A nanobody against a DUF3224 domain-containing protein

The surface covered by the binder lay across several strands and adjoining loops of a DUF3224 domain-containing protein from Actinomycetes. It mixed aromatic and aliphatic side chains with charged ones, mostly acidic. The binder was a 121-residue nanobody (VHH), numbered here sequentially rather than by an antibody scheme. All structures and binding effects below were predicted by computation, not measured.

Target: MTNTFTMRTWDEKVVSGPEDGPRYAHAHATFTYSGLIEGESACDYLLYYPGEGYTGSPQTAPGFERIEGSVDGRKGSFVIRHDVAYGADGIRGTFTVVEGSGTGELAGLSGTGTIGGVSETVNYTFDHRL

Starting nanobody: QVQLQESGGGLVQAGGSLRLSCAASGRTLSIVTMGWFRQAPGKEREFVAAINWSIDITNYADSVKGRFTISRDNAKNTVYLQMNSLKPEDTAVYYCAASTTAPFRGPYEYWGQGTQVTVSS

The two are predicted to dock like this:
Amino acid sequence: MTNTFTMRTWDEKVVSGPEDGPRYAHAHATFTYSGLIEGESACDYLLYYPGEGYTGSPQTAPGFERIEGSVDGRKGSFVIRHDVAYGADGIRGTFTVVEGSGTGELAGLSGTGTIGGVSETVNYTFDHRL
Amino acid sequence: QVQLQESGGGLVQAGGSLRLSCAASGRTLSIVTMGWFRQAPGKEREFVAAINWSIDITNYADSVKGRFTISRDNAKNTVYLQMNSLKPEDTAVYYCAASTTAPFRGPYEYWGQGTQVTVSS
């Protein structure tokens, strides 16, 4: 079983700071999940670009993502909080299920996971409890 | 290790159209995102549009939505910017850029030399 999510849309705008300097951007993204998690999601990130302009520097992208579908065959929705950053090898980070966010068969869902990847398809791990 | 060459700039009347091209060479398999930026005299460089190298997921600046379209031809290692309904405010040097790590607004490691677009009223 390969645990991945794939980007479907990405709408990003600078919300504070100059376009070619240190700035924050809001990104609204949608993803499709496969593997342990199956379904569709919407995620809102706040991206930090610490360097000047659009040239390379590490950046952080905390965010919240609502996922609707299933976890290990149990249906519902839930929210995860991301703690992610870009590095030399793409995006890396962790996430935690927001307490109390699970619905349907996912009521009471808790857990944590990791993400990593370079392109529009990202690998994840998810260690969950119901 | 990635080289970018823009073409297609020029002088056009307001309301007109231009199509910019950006040919990539070198280690093109490492590209994740291609983008277009512009810089008018005395202004900061600003994002215009970006496209994922592998699939047709795009992002546009609000100022160009509905008028500009970014597209790609991976067989030619080329990205295009179709610019319609041009306004004098679109006058700028347009730069092609490539990222090997990030989806759309940065960071971009590789840049072309720029091509001038001038929109007369």

Each trial altered the best design so far, called the template, and was judged against it.

1. With N59D and P107M together, predicted affinity for the target decreased. In the template, CDR2 residue Asn59 hydrogen-bonded to the backbone of target Trp10, and CDR3 residue Pro107 rested on target Thr55 and Gly56. The variant could not be placed reliably, so its contacts were unknown and neither edit could be singled out. Both were dropped.

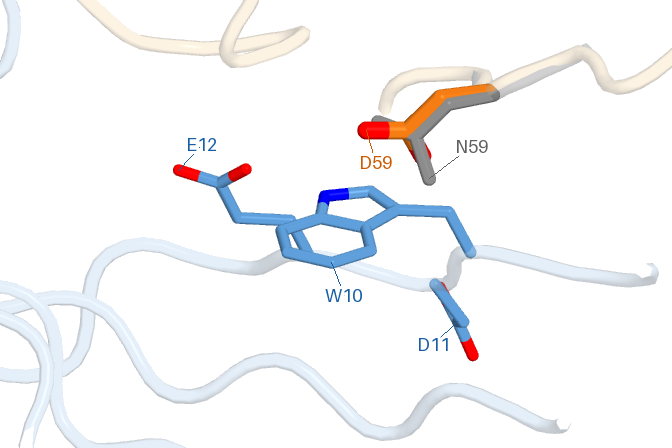
N59D near target Trp10, Asp11 and Glu12, overlaid on the template's pose, with the old side chain gray, the new one orange and target residues blue. In every panel, a dashed line is a polar contact in that particular model; the discussion ignores those that don't recur across predictions.

2. Modelled binding by the P103S variant trailed that of the template. Pro103, in CDR3, had packed against target Trp10 and Tyr86, and the serine variant found no dependable pose. A small polar side chain was probably a poor partner for these aromatic rings, and the loop may also have missed proline's stiffness. Proline stayed.

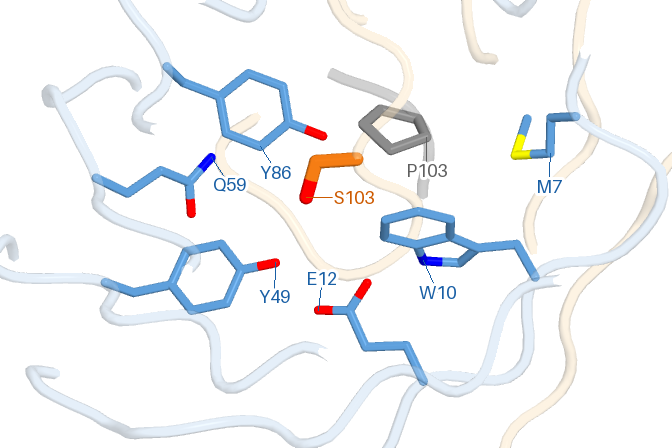
P103S, overlaid on the template's pose, near target Trp10, Tyr49 and Tyr86.

3. Given F104H and R105P, the variant was expected to fall short of the template in binding. In CDR3, Phe104 had lain against target Met7 and Trp10, while Arg105 packed on target Glu12, hydrogen-bonded to its backbone and formed a salt bridge with Glu19. No trustworthy pose emerged. The pair reduced hydrophobic surface and removed a positive charge, either of which could have mattered, and neither edit was kept.

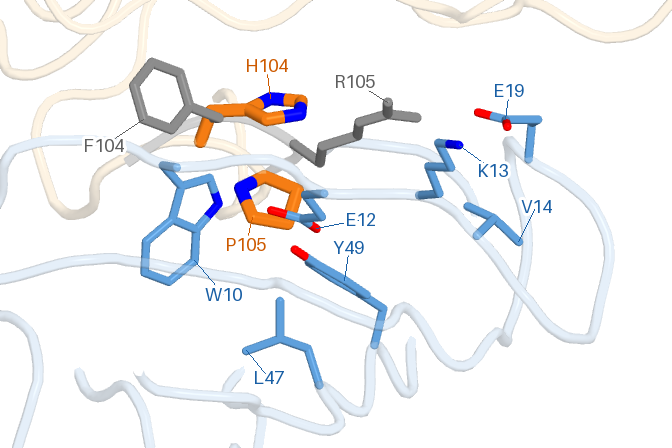
F104H and R105P, overlaid on the template's pose, near target Trp10, Glu12 and Glu19.

4. The predicted grip of the R105I variant on the target loosened. Its position on the target was uncertain, but isoleucine could supply neither the charge that had paired with target Glu19 nor a side-chain hydrogen bond to the Glu12 backbone. Hydrophobic bulk seemed an inadequate substitute beside these acidic residues, and arginine remained.

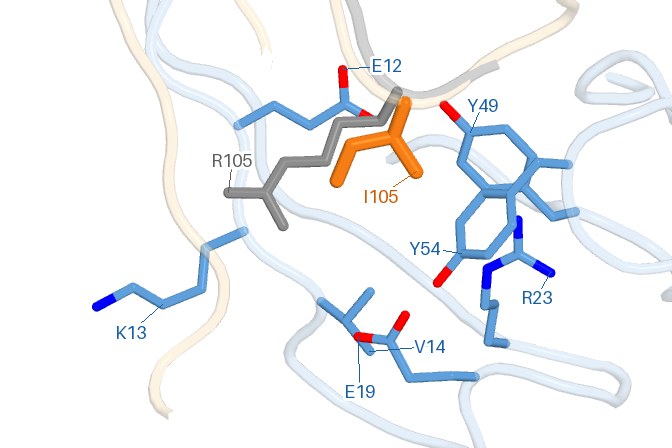
R105I with target Glu12, Val14, Glu19 and Arg23.

5. In the case of P103E, computed affinity decreased, and the edit was discarded. Again no reliable pose replaced the one in which the binder's proline met target Trp10 and Tyr86. Taken with the serine result, this suggested that the position preferred a compact, nonpolar ring to a polar side chain, whether charged or neutral.

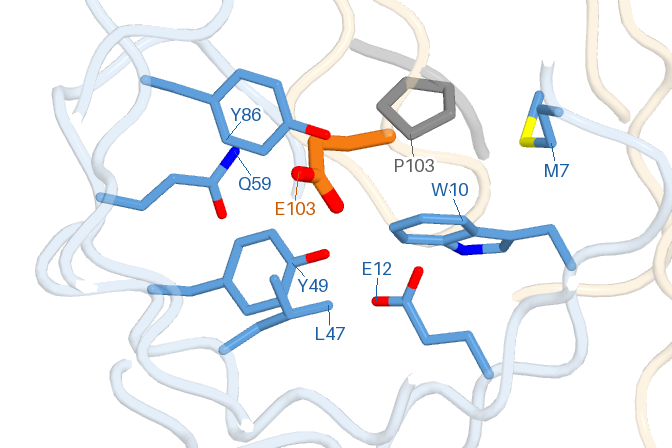
P103E, overlaid on the template's pose, near target Trp10, Glu12 and Tyr86.

6. Predicted binding by the N59W variant lagged behind that of the template. The binder's small amide, which had bonded to the backbone of target Trp10, gave way to a bulky indole, and the model could not settle on a pose. Asparagine may have had the appropriate size and hydrogen-bonding geometry for this strand, and it was retained.

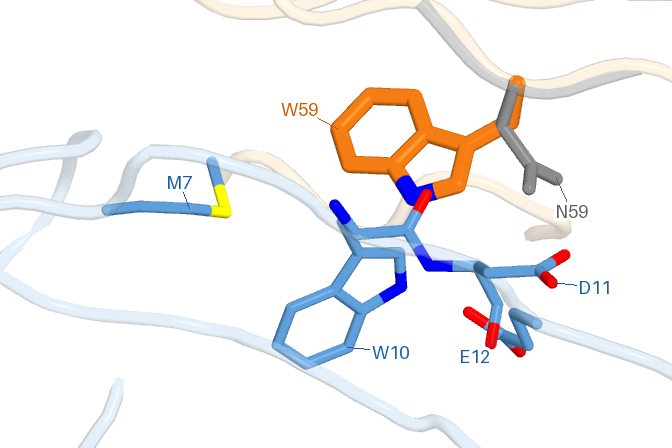
N59W, overlaid on the template's pose, near target Trp10, Asp11 and Glu12.

7. Given N52R, the variant was expected to surpass the template in binding. Asn52, in CDR2, had made a hydrogen bond to Glu120 in a target loop. Arginine packed against the same glutamate and formed a salt bridge with it. Exchanging a neutral partner for a longer, oppositely charged one plausibly explained the gain, and this variant became the template.

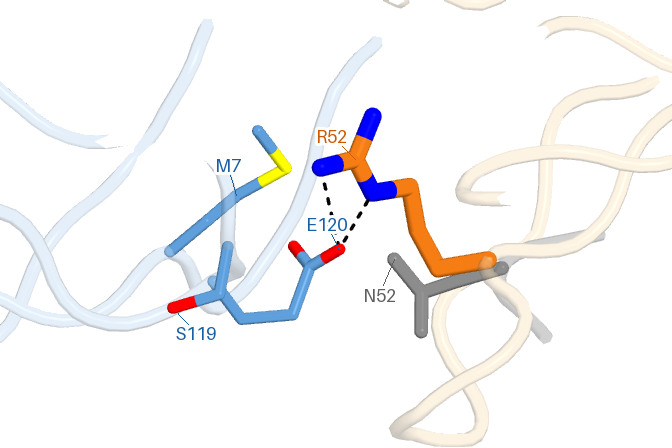
N52R with target Met7, Ser119 and Glu120.

8. The modelled grip of the P107Y variant tightened greatly. The binder's Pro107 had covered only Thr55, Gly56 and Ser57 of a target loop. Tyrosine kept these contacts, extended to target Tyr49, Gly51 and Tyr54, and hydrogen-bonded to the Gly51 backbone. Its broad ring and polar tip appeared well suited to a loop whose glycines left the main chain accessible.

Elsewhere, binder Ile57 gained contact with target Trp10, and binder Pro103 with target Tyr49. The backbone of target Glu12 gained a hydrogen bond from binder Asn59 while losing one from binder Arg105. P107Y was carried forward alongside N52R.

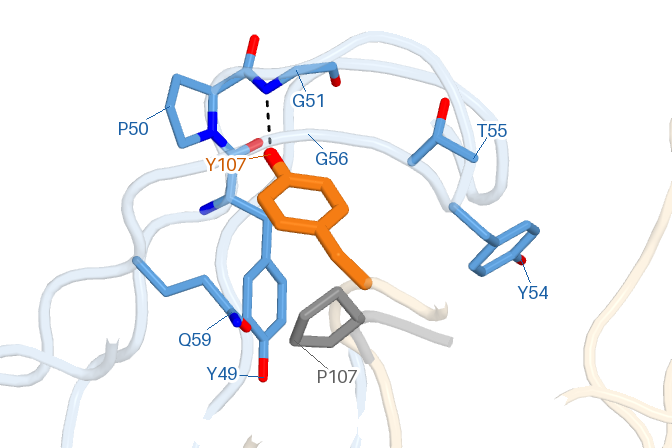
P107Y with target Tyr49, Gly51, Tyr54, Thr55 and Gly56.

9. With I57S, predicted affinity for the target fell. Ile57, in CDR2, had lain along the target strand from Met7 to Trp10, whereas serine made only a hydrogen bond to the Trp10 backbone. Other contacts shifted, with binder Ile55 moving from target Glu120 to Met7 and binder Pro103 losing target Tyr49. The new polar bond apparently did not repay the lost packing, so isoleucine stayed.

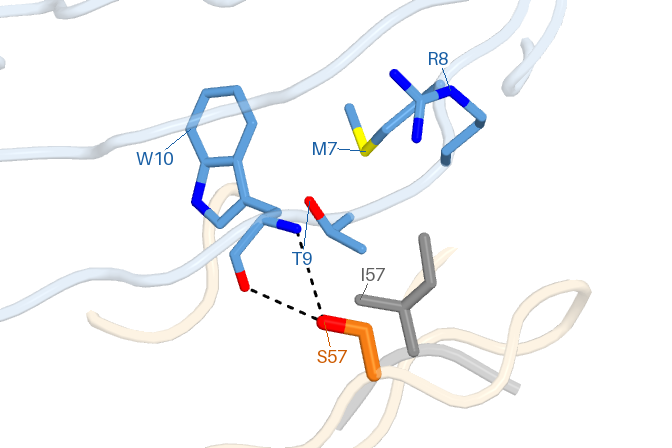
I57S with target Met7, Arg8, Thr9 and Trp10.

10. Computed binding by the R105Q variant trailed far behind that of the template. Glutamine preserved the main-chain hydrogen bonds to target Glu12 and Arg23, still packed on Glu12, and added a bond to that residue's backbone. However, the salt bridge to target Glu19 and the contact with Val14 disappeared, as did a backbone bond from binder Gly106 to target Arg23. Hydrogen bonding seemed unable to replace arginine's charge and reach, and the edit was set aside.

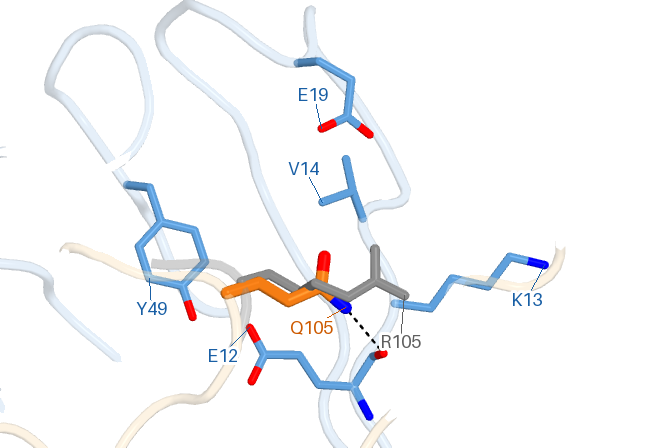
R105Q with target Glu12, Val14 and Glu19.

11. Given R105Y, the variant was expected to bind less well than the template. Tyrosine packed on target Trp10 and Glu12 and hydrogen-bonded to both, but gave up arginine's contacts with Val14, Glu19 and Arg23. Binder Phe104 picked up target Leu47, Tyr49 and Pro58, while binder Pro103 lost the first two. The added aromatic packing may have softened the loss relative to glutamine. Still, every replacement tried here had forfeited the positive charge and lowered predicted binding, and Arg105 was kept.

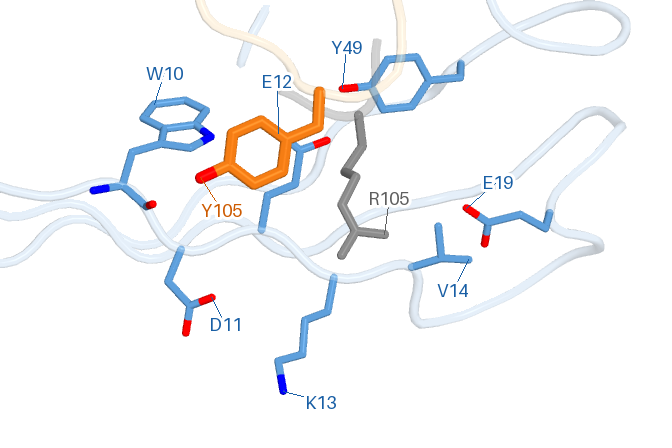
R105Y with target Trp10, Glu12, Val14 and Glu19.

12. The predicted grip of the V32Y variant loosened sharply. Val32, in CDR1, had only grazed target Val118 and Glu120, and tyrosine made no lasting contact with the target. Binder Tyr107 also lost its packing on target Tyr49 and its bond to Gly51, and binder Gly106 lost its bond to target Arg23. The local contacts did not explain so large an effect, though the bigger ring may have displaced CDR3. Valine remained.

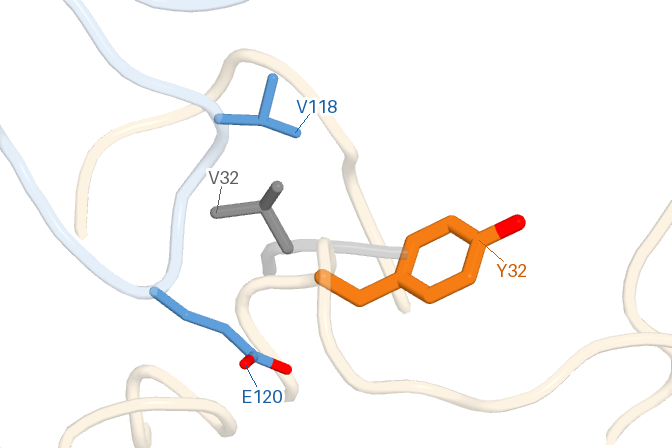
V32Y with target Val118 and Glu120.

13. With R52F and Y108S combined, modelled affinity dropped steeply. Binder Arg52 had packed on target Met7 and paired with Glu120, while Tyr108, in CDR3, shared a backbone-to-backbone hydrogen bond with target Tyr54. The variant had no credible pose. Phenylalanine could not form the salt bridge, and losing the tyrosine ring may have unsettled the loop, but the effects were inseparable. Neither edit was adopted.

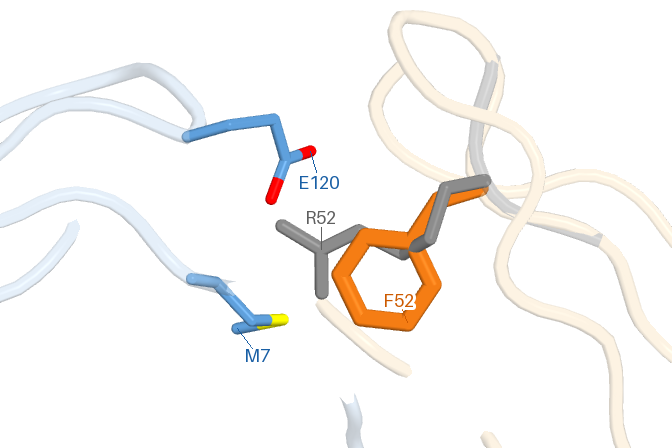
R52F, overlaid on the template's pose, near target Met7 and Glu120.

14. Predicted binding by the variant carrying Y107L and Y108F fell far below that of the template. No secure pose was found. Leucine lacked the ring and hydroxyl with which binder Tyr107 had spanned the target loop and bonded to Gly51. Phenylalanine could in principle have kept the main-chain bond to target Tyr54, so Y107L was the likelier cause, although it was never tested alone. Both tyrosines stayed.

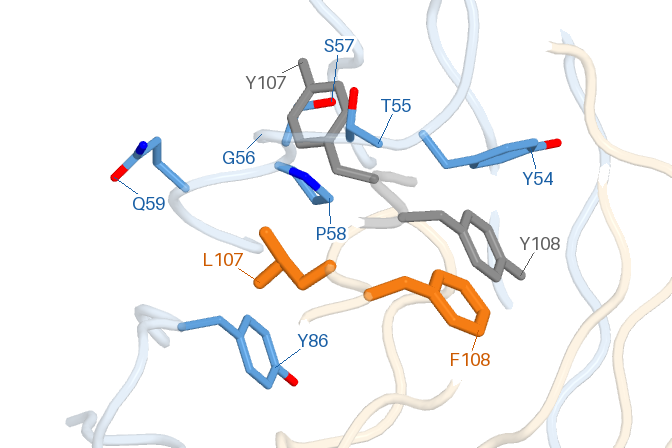
Y107L and Y108F with target Tyr54, Thr55, Gly56 and Ser57.

15. Given A102W and F104M, the variant was expected to outdo the template in binding. Ala102, in CDR3, had touched only target Tyr86. Tryptophan reached into a hydrophobic cluster of target Phe5, Met7, Trp10, Phe31, Tyr86, Ile91 and Val122, and hydrogen-bonded to the Ser119 backbone. Binder Met104 retained phenylalanine's packing on target Trp10 and its backbone bond to Glu12, but no longer packed against Glu12.

The binder's framework residue Arg45 gained contact with target Tyr54, while binder Arg105 and Gly106 lost their bonds to target Arg23. Filling the cluster was an attractive explanation, but neither edit was isolated, and both were carried forward.

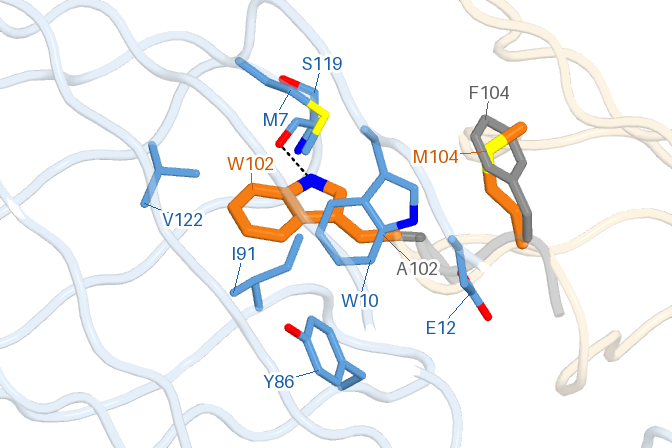
A102W and F104M with target Met7, Trp10, Tyr86, Ile91, Ser119 and Val122.

The best design overall combined N52R, A102W, F104M and P107Y. It was predicted to bind far better than the starting nanobody, through a confidently modelled interface.

Final nanobody: QVQLQESGGGLVQAGGSLRLSCAASGRTLSIVTMGWFRQAPGKEREFVAAIRWSIDITNYADSVKGRFTISRDNAKNTVYLQMNSLKPEDTAVYYCAASTTWPMRGYYEYWGQGTQVTVSS

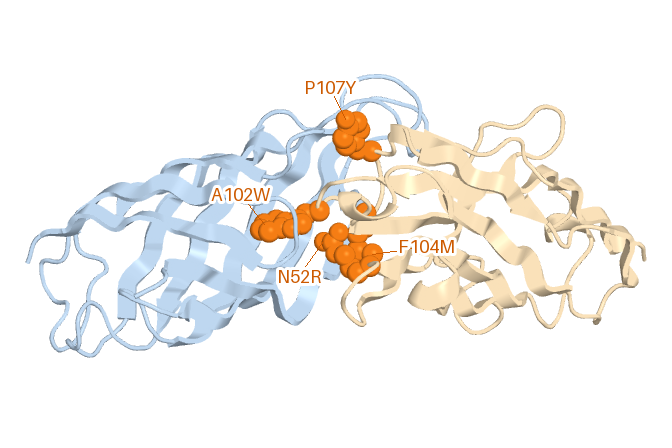
The final complex, with the target pale blue, the binder pale orange and side chains that differ from the start shown as orange spheres.

The predictions favored a binder that covered the target's hydrophobic center and met the acidic residues around it with positive charge. At the center, they favored Trp102 together with Met104, supported by a compact Pro103 and a nonpolar Ile57 along the strand bearing target Trp10. Arginine was preferred at binder positions 52 and 105, opposite target Glu120 and Glu19 respectively, and a small neutral amide at 59 beside the target backbone. The loop around target Tyr54 was best served by the broad ring of binder Tyr107, with a main-chain bond from Tyr108 and packing from framework residues Phe37, Arg45 and Trp111.

The predictions disfavored polar replacements at binder positions 57 and 103, uncharged residues at 105, and large aromatics at 32 and 59. They also argued against giving up Arg52 or the tyrosines at 107 and 108, although those residues were removed only in paired edits.